Interviewer: The target is a BON domain-containing protein from Nitrogeniibacter: MNTRLAYAAVLVTTAAAFGLARPVSAGDAGSFYRMAMSEAAADAAIKGKVEAVLAMERTLHGTDILVDVKGGVILLSGEVDTAGQRDKAGRLASGVEGVKKVMNELMVGEHG

The starting binder is an antibody Fv, with VH and VL each numbered sequentially: VH: DVQLKQSGPGLVQPSQSLSITCTVSGFSLTSYEVHWVRQSPGKGLEWLGVILSDGSTRYNAAFISRLTISKDNSKSQVFFKMNSLQANDTGIYYCGRESKRLYLDYWGQGTSVTVSS VL: DIQMTQTTSSLSASLGDRVTISCRASQDIGDDLNWYQQKPDGTVKLLIYYASKLHSGVPSRFSGSGSGTDYSLTISNLEQEDIATYFCQQFYDDPWTFGGGTKLEIK

This is the structural model for those sequences.
Amino acid sequence: MNTRLAYAAVLVTTAAAFGLARPVSAGDAGSFYRMAMSEAAADAAIKGKVEAVLAMERTLHGTDILVDVKGGVILLSGEVDTAGQRDKAGRLASGVEGVKKVMNELMVGEHG
Amino acid sequence: DVQLKQSGPGLVQPSQSLSITCTVSGFSLTSYEVHWVRQSPGKGLEWLGVILSDGSTRYNAAFISRLTISKDNSKSQVFFKMNSLQANDTGIYYCGRESKRLYLDYWGQGTSVTVSS
Amino acid sequence: DIQMTQTTSSLSASLGDRVTISCRASQDIGDDLNWYQQKPDGTVKLLIYYASKLHSGVPSRFSGSGSGTDYSLTISNLEQEDIATYFCQQFYDDPWTFGGGTKLEIK
């Protein structure tokens, strides 16, 4: 299964490197920073669980499904061969703990 | 040339076990999945299960308690074993190769099984 | 389980005819449907995958159509070798399920 752990690490690093978008006191900046890192860590865990569940499903073997997570919202993108694959990926993603919503943007490709 | 050749018994006594060997050629069991389907007068065609290239299995819930599928990659053989056969298990049992795209593109010749009292 | 229905169990036609065999799914399955041919000796071959795609080596007189819940297999210019039973099969969800079959006979 494809791992994008570097994506999650880059996001956390990017947020840490740039600090806050608004002027804040040191205490506020620290609290916002910890909250941003905590959200990114939770999203990374959700992403990993979703990727694992998709990898274990036999009917999705050979598909290249991209999983993005922000604030518990899953974006599924890429191309699959069949409607069943698209719909099953959405159902499996929605069953993972911490997922608030699944945006299923998988496209069913030209057959054949 | 892709082929699946089946063996196994044609007559089975009630409550006994059915064993069928599907010997494949023209492809590797480490690259392709093999499914089992049966045809019976009462139920028509029924999907029984599949053995994946990594050796893991998935079974139709109706058969999971008495069905075991296994394989030997080096011998190019898939093994089907079903326990506790009854008269309604009479039928033709097929192995089939999955294309990796969710269709069975090559089938074995079938094994006719009669469960007699 | 998704039920697949072929309401016509037996069909008689003449050589050269155009024959249409129907299949209905109990729910929307998109294009997740295959057609198989079972000859009288029990040999089974794939004809059509993904509702409409012709498998390699299958004569072009075979075609598939439909989506959603209603599907058809059409045989144009019927030949003697087309005597067989034809099955639709859904793969949208496990377990895979088959229609009851349509036996084609030449009159």
């Amino acid at each position: 299964m494809n791992t994008r752990l570097a994506y999650a690490a880059v996001l956390v690093t990017t947020a840490a490197a740039f600090g806050l978008a608004r002027p804040v006191s040191a205490g506020d900046a620290g609290s916002f920073y910890r909250m941003a890192m905590s959200e990114a860590a939770a999203d990374a865990a959700i992403k990993g669980k979703v990727e694992a569940v998709l990898a274990m499903e036999r009917t999705l073997h050979g598909t290249d499904i991209l999983v993005d997570v922000k604030g518990g919202v899953i974006l599924l993108s890429g191309e699959v061969d069949t409607a069943g694959q698209r719909d099953k990926a959405g159902r499996l993603a929605s069953g993972v703990e911490g997922v608030k919503k699944v945006m299923n943007e998988l496209m069913v490709g030209e057959h054949g | 040339d892709v082929q699946l050749k089946q063996s196994g018994p044609g007559l089975v006594q009630p409550s006994q076990s059915l064993s069928i060997t599907c010997t494949v050629s023209g492809f590797s069991l480490t690259s392709y999945e093999v499914h089992w389907v049966r045809q019976s007068p009462g139920k028509g065609l029924e999907w029984l299960g599949v053995i994946l290239s990594d050796g893991s299995t998935r079974y139709n819930a109706a058969f999971i308690s008495r069905l075991t599928i296994s394989k030997d990659n080096s011998k190019s053989q898939v093994f089907f074993k079903m326990n506790s056969l009854q008269a309604n298990d009479t039928g033709i049992y097929y192995c089939g190769r999955e294309s990796k795209r969710l269709y069975l593109d090559y089938w074995g010749q079938g094994t006719s099984v009669t469960v007699s009292s | 389980d998704i039920q697949m229905t072929q309401t016509t169990s037996s069909l008689s036609a003449s050589l050269g005819d155009r024959v249409t065999i129907s299949c209905r799914a109990s729910q929307d399955i998109g294009d997740d449907l295959n057609w198989y041919q079972q000859k009288p000796d029990g040999t089974v071959k794939l004809l059509i995958y993904y509702a409409s795609k012709l498998h390699s080596g299958v004569p072009s007189r075979f075609s598939g159509s439909g989506s959603g819940t209603d599907y058809s297999l059409t045989i144009s210019n019927l030949e003697q070798e087309d005597i067989a039973t034809y099955f639709c099969q859904q793969f949208y969800d496990d377990p895979w399920t088959f229609g009851g079959g349509t036996k084609l006979e030449i009159k």

Where do they meet?

Designer: On target helices and loops around R58 and from D81 to R91. Target R58 lies against VH CDR-H2 and forms salt bridges with VH E98 and VL D94. The VL loops cover much of the second stretch and reach target H111. All structures and binding effects here are computed predictions rather than measurements.

Interviewer: Give a verdict on VH E to L at position 33 with L to E at 52: tighter, looser, or the same?

Designer: Much looser, by prediction. VH E33 only grazes target R58 and H61, while VH L52 rests against that arginine. Losing the leucine's nonpolar surface may matter, but the variant cannot be placed reliably, so the cause is uncertain.

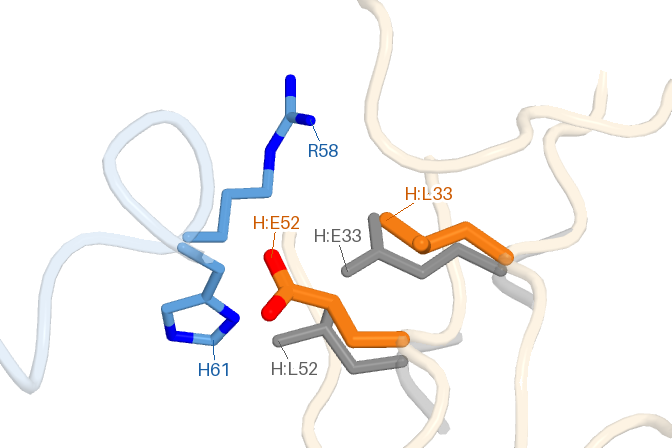
VH L52E and E33L are overlaid on the earlier pose, with old side chains gray, new ones orange, and target R58 and H61 blue. These views use one predicted model apiece and draw its polar contacts as dashes; some don't hold up in repeat predictions, and the text doesn't count them.

Interviewer: Does VH E to G at 33 with R to I at 101 retain, exceed, or fall short of the incumbent's binding?

Designer: It is predicted to fall far short, with no dependable binding geometry. VH R101 brushes target D81, H111 and G112. Isoleucine removes a positive charge near an acid, and glycine may loosen CDR-H1; either could be responsible.

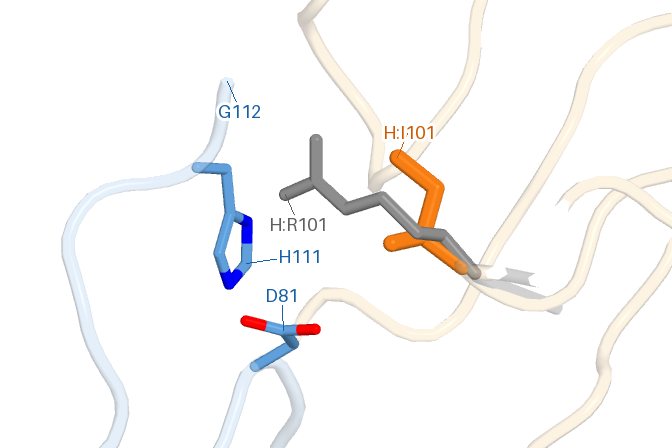
VH R101I is overlaid on the earlier pose beside target D81, H111 and G112.

Interviewer: Does VL D to Y at 32 with K to S at 53 help or hurt?

Designer: It hurts predicted binding badly. VL D32 hydrogen-bonds to the backbone of target A83 and G84, and VL K53 lies against target H111. The new contacts are unresolved, but tyrosine may crowd that backbone, and serine may not reach the histidine.

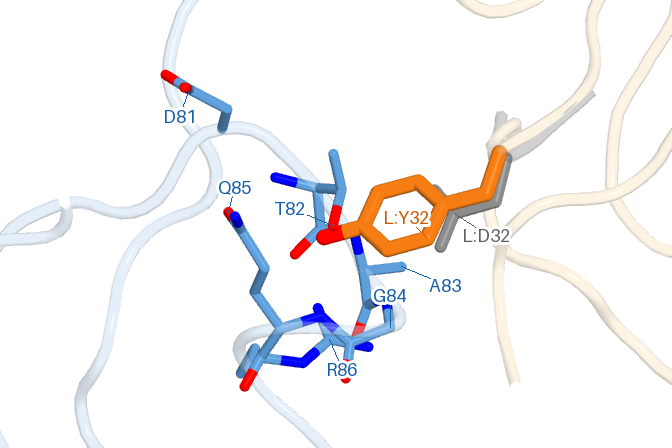
VL D32Y is overlaid on the earlier pose near target D81 through R86.

Interviewer: Should I expect VH T to I at 57 with R to W at 58 to leave binding intact, or change it?

Designer: Expect a change for the better; this becomes the incumbent. VH 58 trades a hydrogen bond to the target M56 backbone for a broad ring against target M56 and R58. VH 57 makes no lasting contact either way, so tryptophan is the likelier contributor, though it isn't isolated. Elsewhere, VH L52 and R101 settle against target H61 and H111 respectively, VL Y92 gains a backbone hydrogen bond with target T59, and VL D93 loses its bridge to target R91.

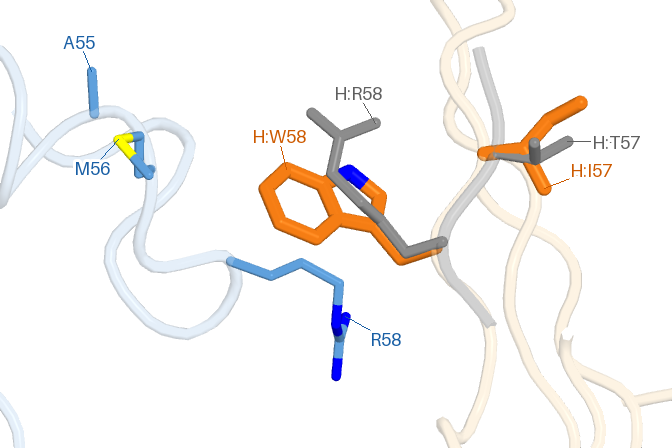
VH R58W and T57I appear near target M56 and R58, with the old binder overlaid on the new pose.

Interviewer: Your verdict on VH L to Y at 52 and W to H at 58, with VL D to A at 94?

Designer: Far looser in the prediction, with no convincing placement. The mutations disturb VH L52's contact with target H61, shrink the ring covering target M56 and R58, and remove a salt bridge to that arginine. Their effects can't be separated.

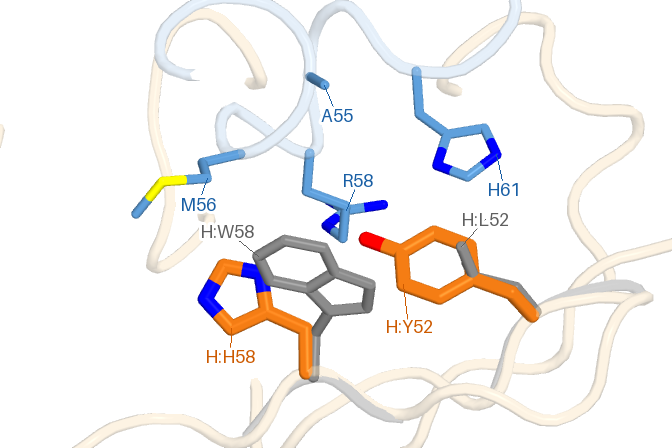
VH L52Y and W58H are overlaid on the earlier pose near target M56, R58 and H61.

Interviewer: How does VL D to V at 31 with D to N at 32 compare with the incumbent?

Designer: Its modelled binding falls far short. VL 31 stays peripheral, while VL 32 still touches target G84 but loses the hydrogen bond it now makes to target T82. VH D54 gains one to target H61, but VH E98's bridge to target R58 goes, as does VL packing at target D81 and T82. That suggests the whole interface shifts.

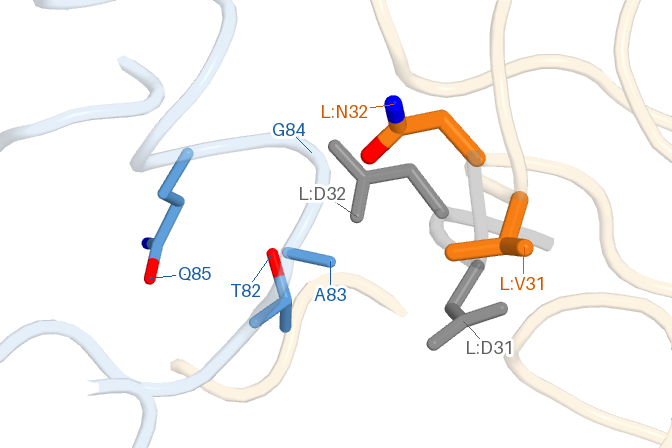
VL D32N and D31V appear beside target T82 through Q85.

Interviewer: Does VH R to H at 101, with VL D to Q at 32 and D to W at 93, help or hurt?

Designer: It hurts greatly, as computed. The original residues engage target H111, T82 and K88 respectively, and tryptophan cannot replace the salt bridge to that lysine. Without a trustworthy structure, no single mutation takes the blame.

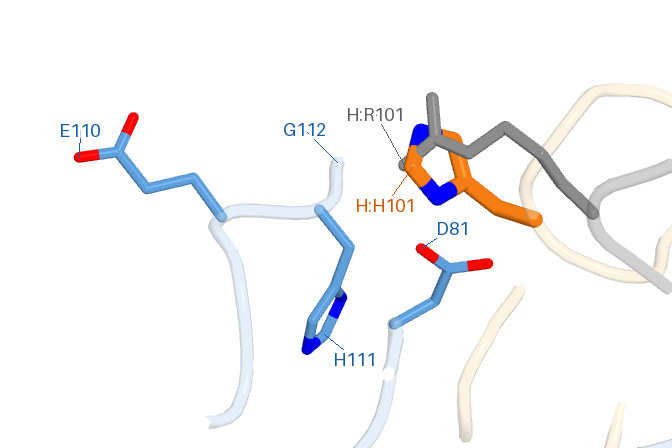
VH R101H appears near target D81 and H111.

Interviewer: Should VL W to E at 96 leave binding intact, or change it?

Designer: It changes predicted binding for the better and is carried forward. Tryptophan simply leans on target R58, whereas glutamate forms a salt bridge with it. That arginine apparently welcomes another negative charge.

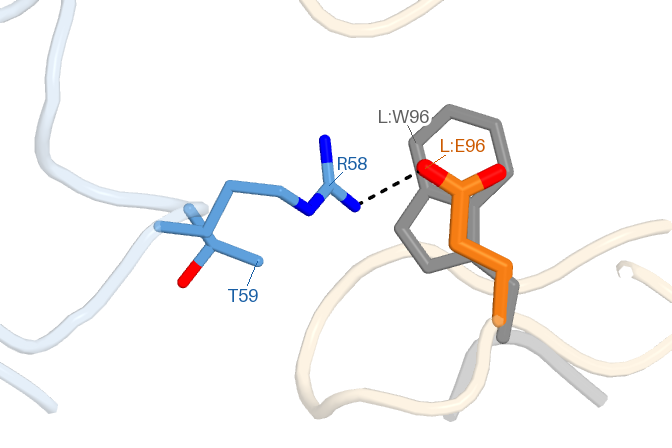
VL W96E appears beside target R58 and T59.

Interviewer: Tighter, looser, or the same for VL Y to F at 50 with D to N at 94?

Designer: Much looser, as modelled. Phenylalanine keeps the packing against target D81 and T82 but lacks the hydroxyl that bonds to the aspartate. Asparagine reduces a salt bridge with target R58 to a hydrogen bond. Either loss could matter. VH L52 also leaves target H61, although VH R101 gains a bridge to target D81.

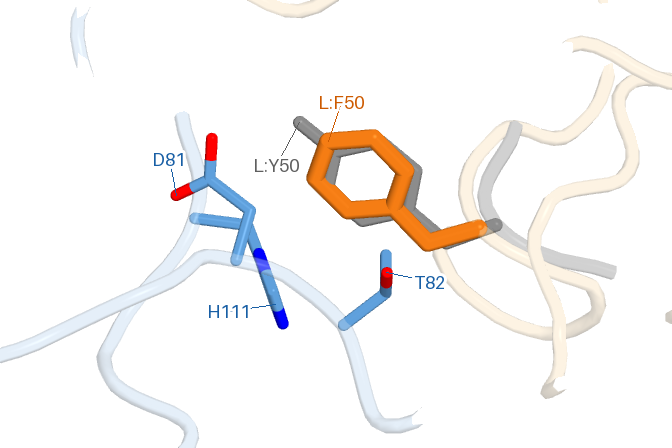
VL Y50F appears with target D81, T82 and H111.

Interviewer: Does VH E to H at 33 retain, exceed, or fall short of the incumbent's binding?

Designer: It retains about the same predicted binding, so the incumbent stays. Neither side chain touches the target consistently, which probably explains it.

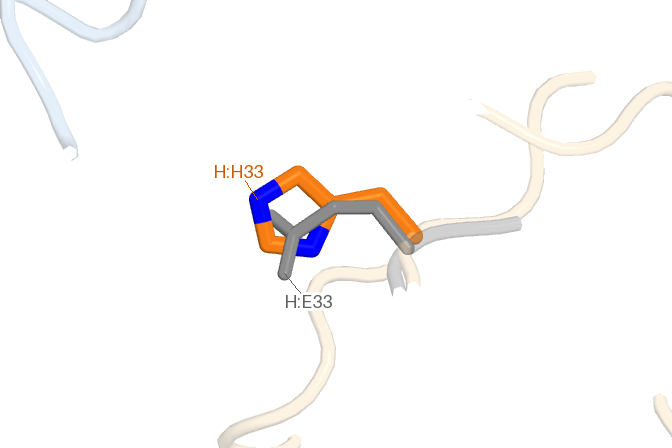
VH E33H is shown with no target residue close enough to draw.

Interviewer: Does that same mutation help or hurt alongside VL G to S at 30 and D to G at 31?

Designer: The combination helps predicted binding, and all three are kept. VL 30 swaps a backbone hydrogen bond with target G84 for serine's bond to target D87, while VL Y92 loses its own bond to that aspartate. VL 31 gives up a faint contact with target T82, and VH D54 gains a hydrogen bond to target H61. Since the histidine alone is neutral, the VL pair probably supplies the gain.

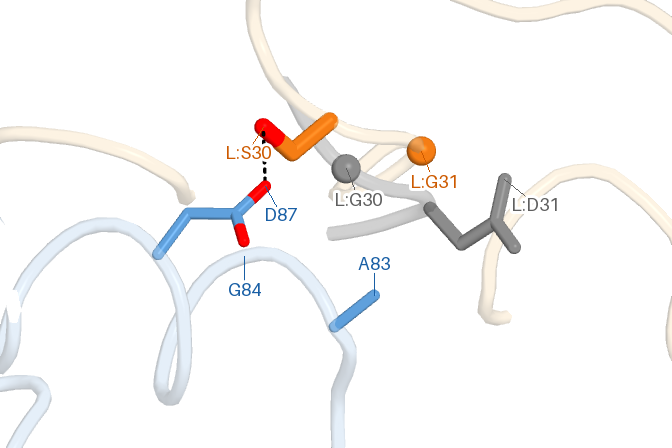
VL G30S and D31G appear near target A83, G84 and D87.

Interviewer: Should I expect VL Y to F at 92 with D to E at 94 to change binding?

Designer: Yes, expect it to worsen. Phenylalanine keeps the contacts with target G84 and K88 and adds target R91, and glutamate still bridges to target R58. The contacts don't explain this decline.

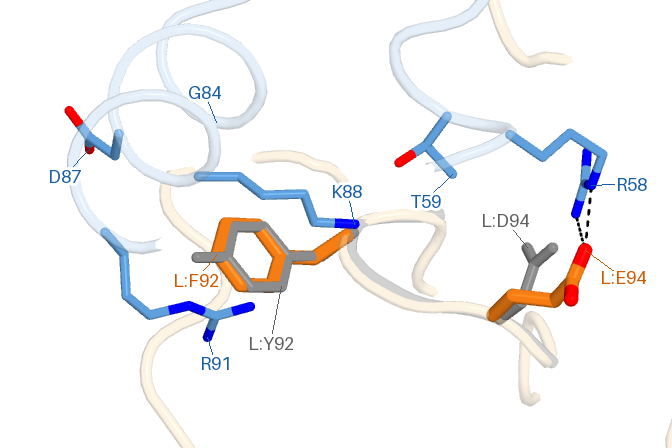
VL Y92F and D94E appear with target R58, G84, K88 and R91.

Interviewer: Your verdict on VH V to Y at 50 with L to I at 52?

Designer: Far looser by prediction, with no reliable complex. VH V50 sits against target R58, and VH L52 against target H61. Tyrosine may overfill the space beside the arginine, though isoleucine's different branching could also matter.

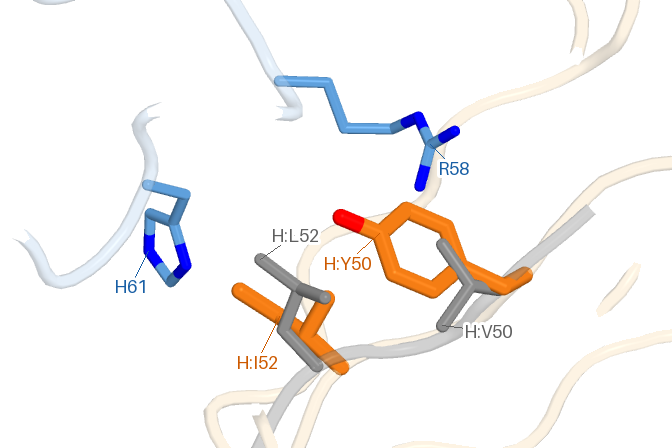
VH V50Y and L52I appear near target R58 and H61.

Interviewer: Does VL Y to N at 49 with Y to L at 92 match, exceed, or fall short of the incumbent?

Designer: Its computed binding falls short. VL Y49, a framework residue, touches target G112 and hydrogen-bonds to its backbone; asparagine does neither, perhaps being too short. Leucine keeps VL 92's contacts with target G84 and K88 and adds a backbone bond with target T59, so suspicion leans toward VL 49.

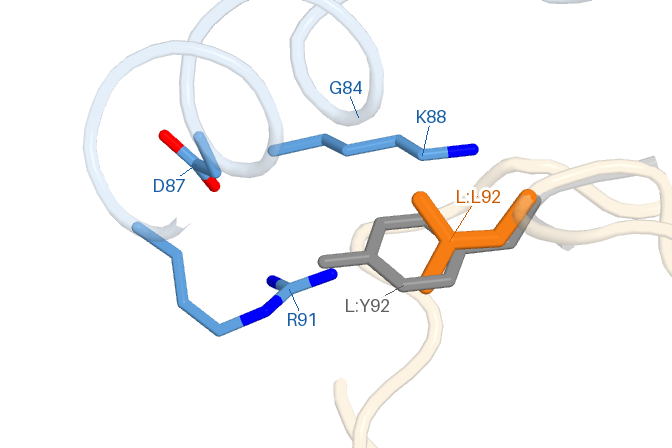
VL Y92L appears beside target G84, D87, K88 and R91.

Interviewer: Does VL E to Q at 96 help or hurt?

Designer: It hurts modelled binding. The salt bridge with target R58 fades to a glancing contact, and VH L102 comes off target T59. Glutamine is about glutamate's size but neutral, which points to charge as the useful feature.

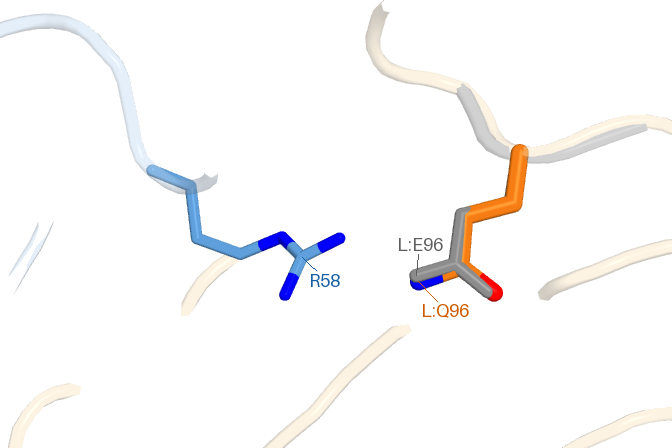
VL E96Q appears beside target R58, with the old binder overlaid on the new pose.

Interviewer: Should VL Y to R at 50 with D to F at 94 leave binding intact, or change it?

Designer: Expect a large change for the worse. The variant gives up a ring against target T82 and H111 and a salt bridge with target R58. Both plausibly matter, but no credible arrangement emerges to show what replaces them.

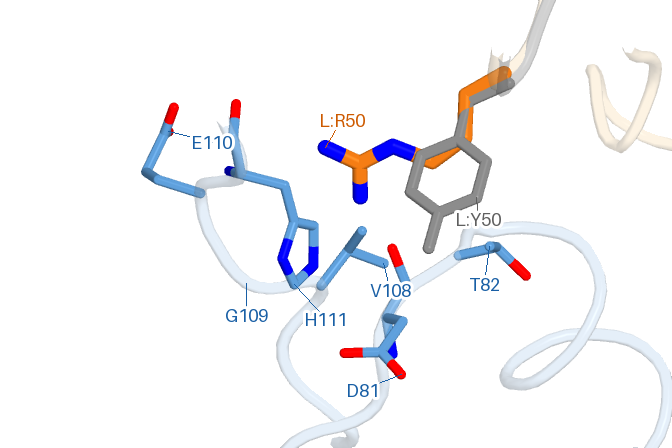
VL Y50R is overlaid on the earlier pose near target D81, T82 and H111.

Interviewer: Which design comes out best?

Designer: The incumbent from round eleven, predicted to bind far better than the start. It carries VH H33, I57 and W58 with VL S30, G31 and E96: VH: DVQLKQSGPGLVQPSQSLSITCTVSGFSLTSYHVHWVRQSPGKGLEWLGVILSDGSIWYNAAFISRLTISKDNSKSQVFFKMNSLQANDTGIYYCGRESKRLYLDYWGQGTSVTVSS VL: DIQMTQTTSSLSASLGDRVTISCRASQDISGDLNWYQQKPDGTVKLLIYYASKLHSGVPSRFSGSGSGTDYSLTISNLEQEDIATYFCQQFYDDPETFGGGTKLEIK

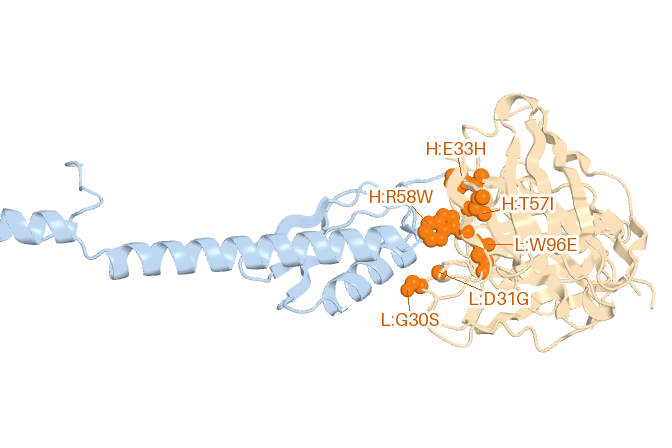
The final complex shows the target in pale blue, the binder in pale orange, and side chains changed from the start as orange spheres.

Interviewer: What does this target want from a binder?

Designer: The predictions favor surrounding target R58 with acids at VL 94 and 96 and nonpolar surfaces from VH W47, V50 and W58. The charge at VL 96 has the cleanest evidence, coming from single mutations.

Elsewhere, they favor small polar partners, VL D32 and S30, for target T82 and D87, and aromatics at VL 49, 50, 91 and 92. Opposite charges pair VL D93 with target K88 and VH R101 with target D81, while VH L52 and D54 hold target H61.

They argue against neutralizing VL 96 and, less certainly because those mutations come in groups, against replacing VL D32, Y50 or D94, replacing VH L52, or enlarging VH V50.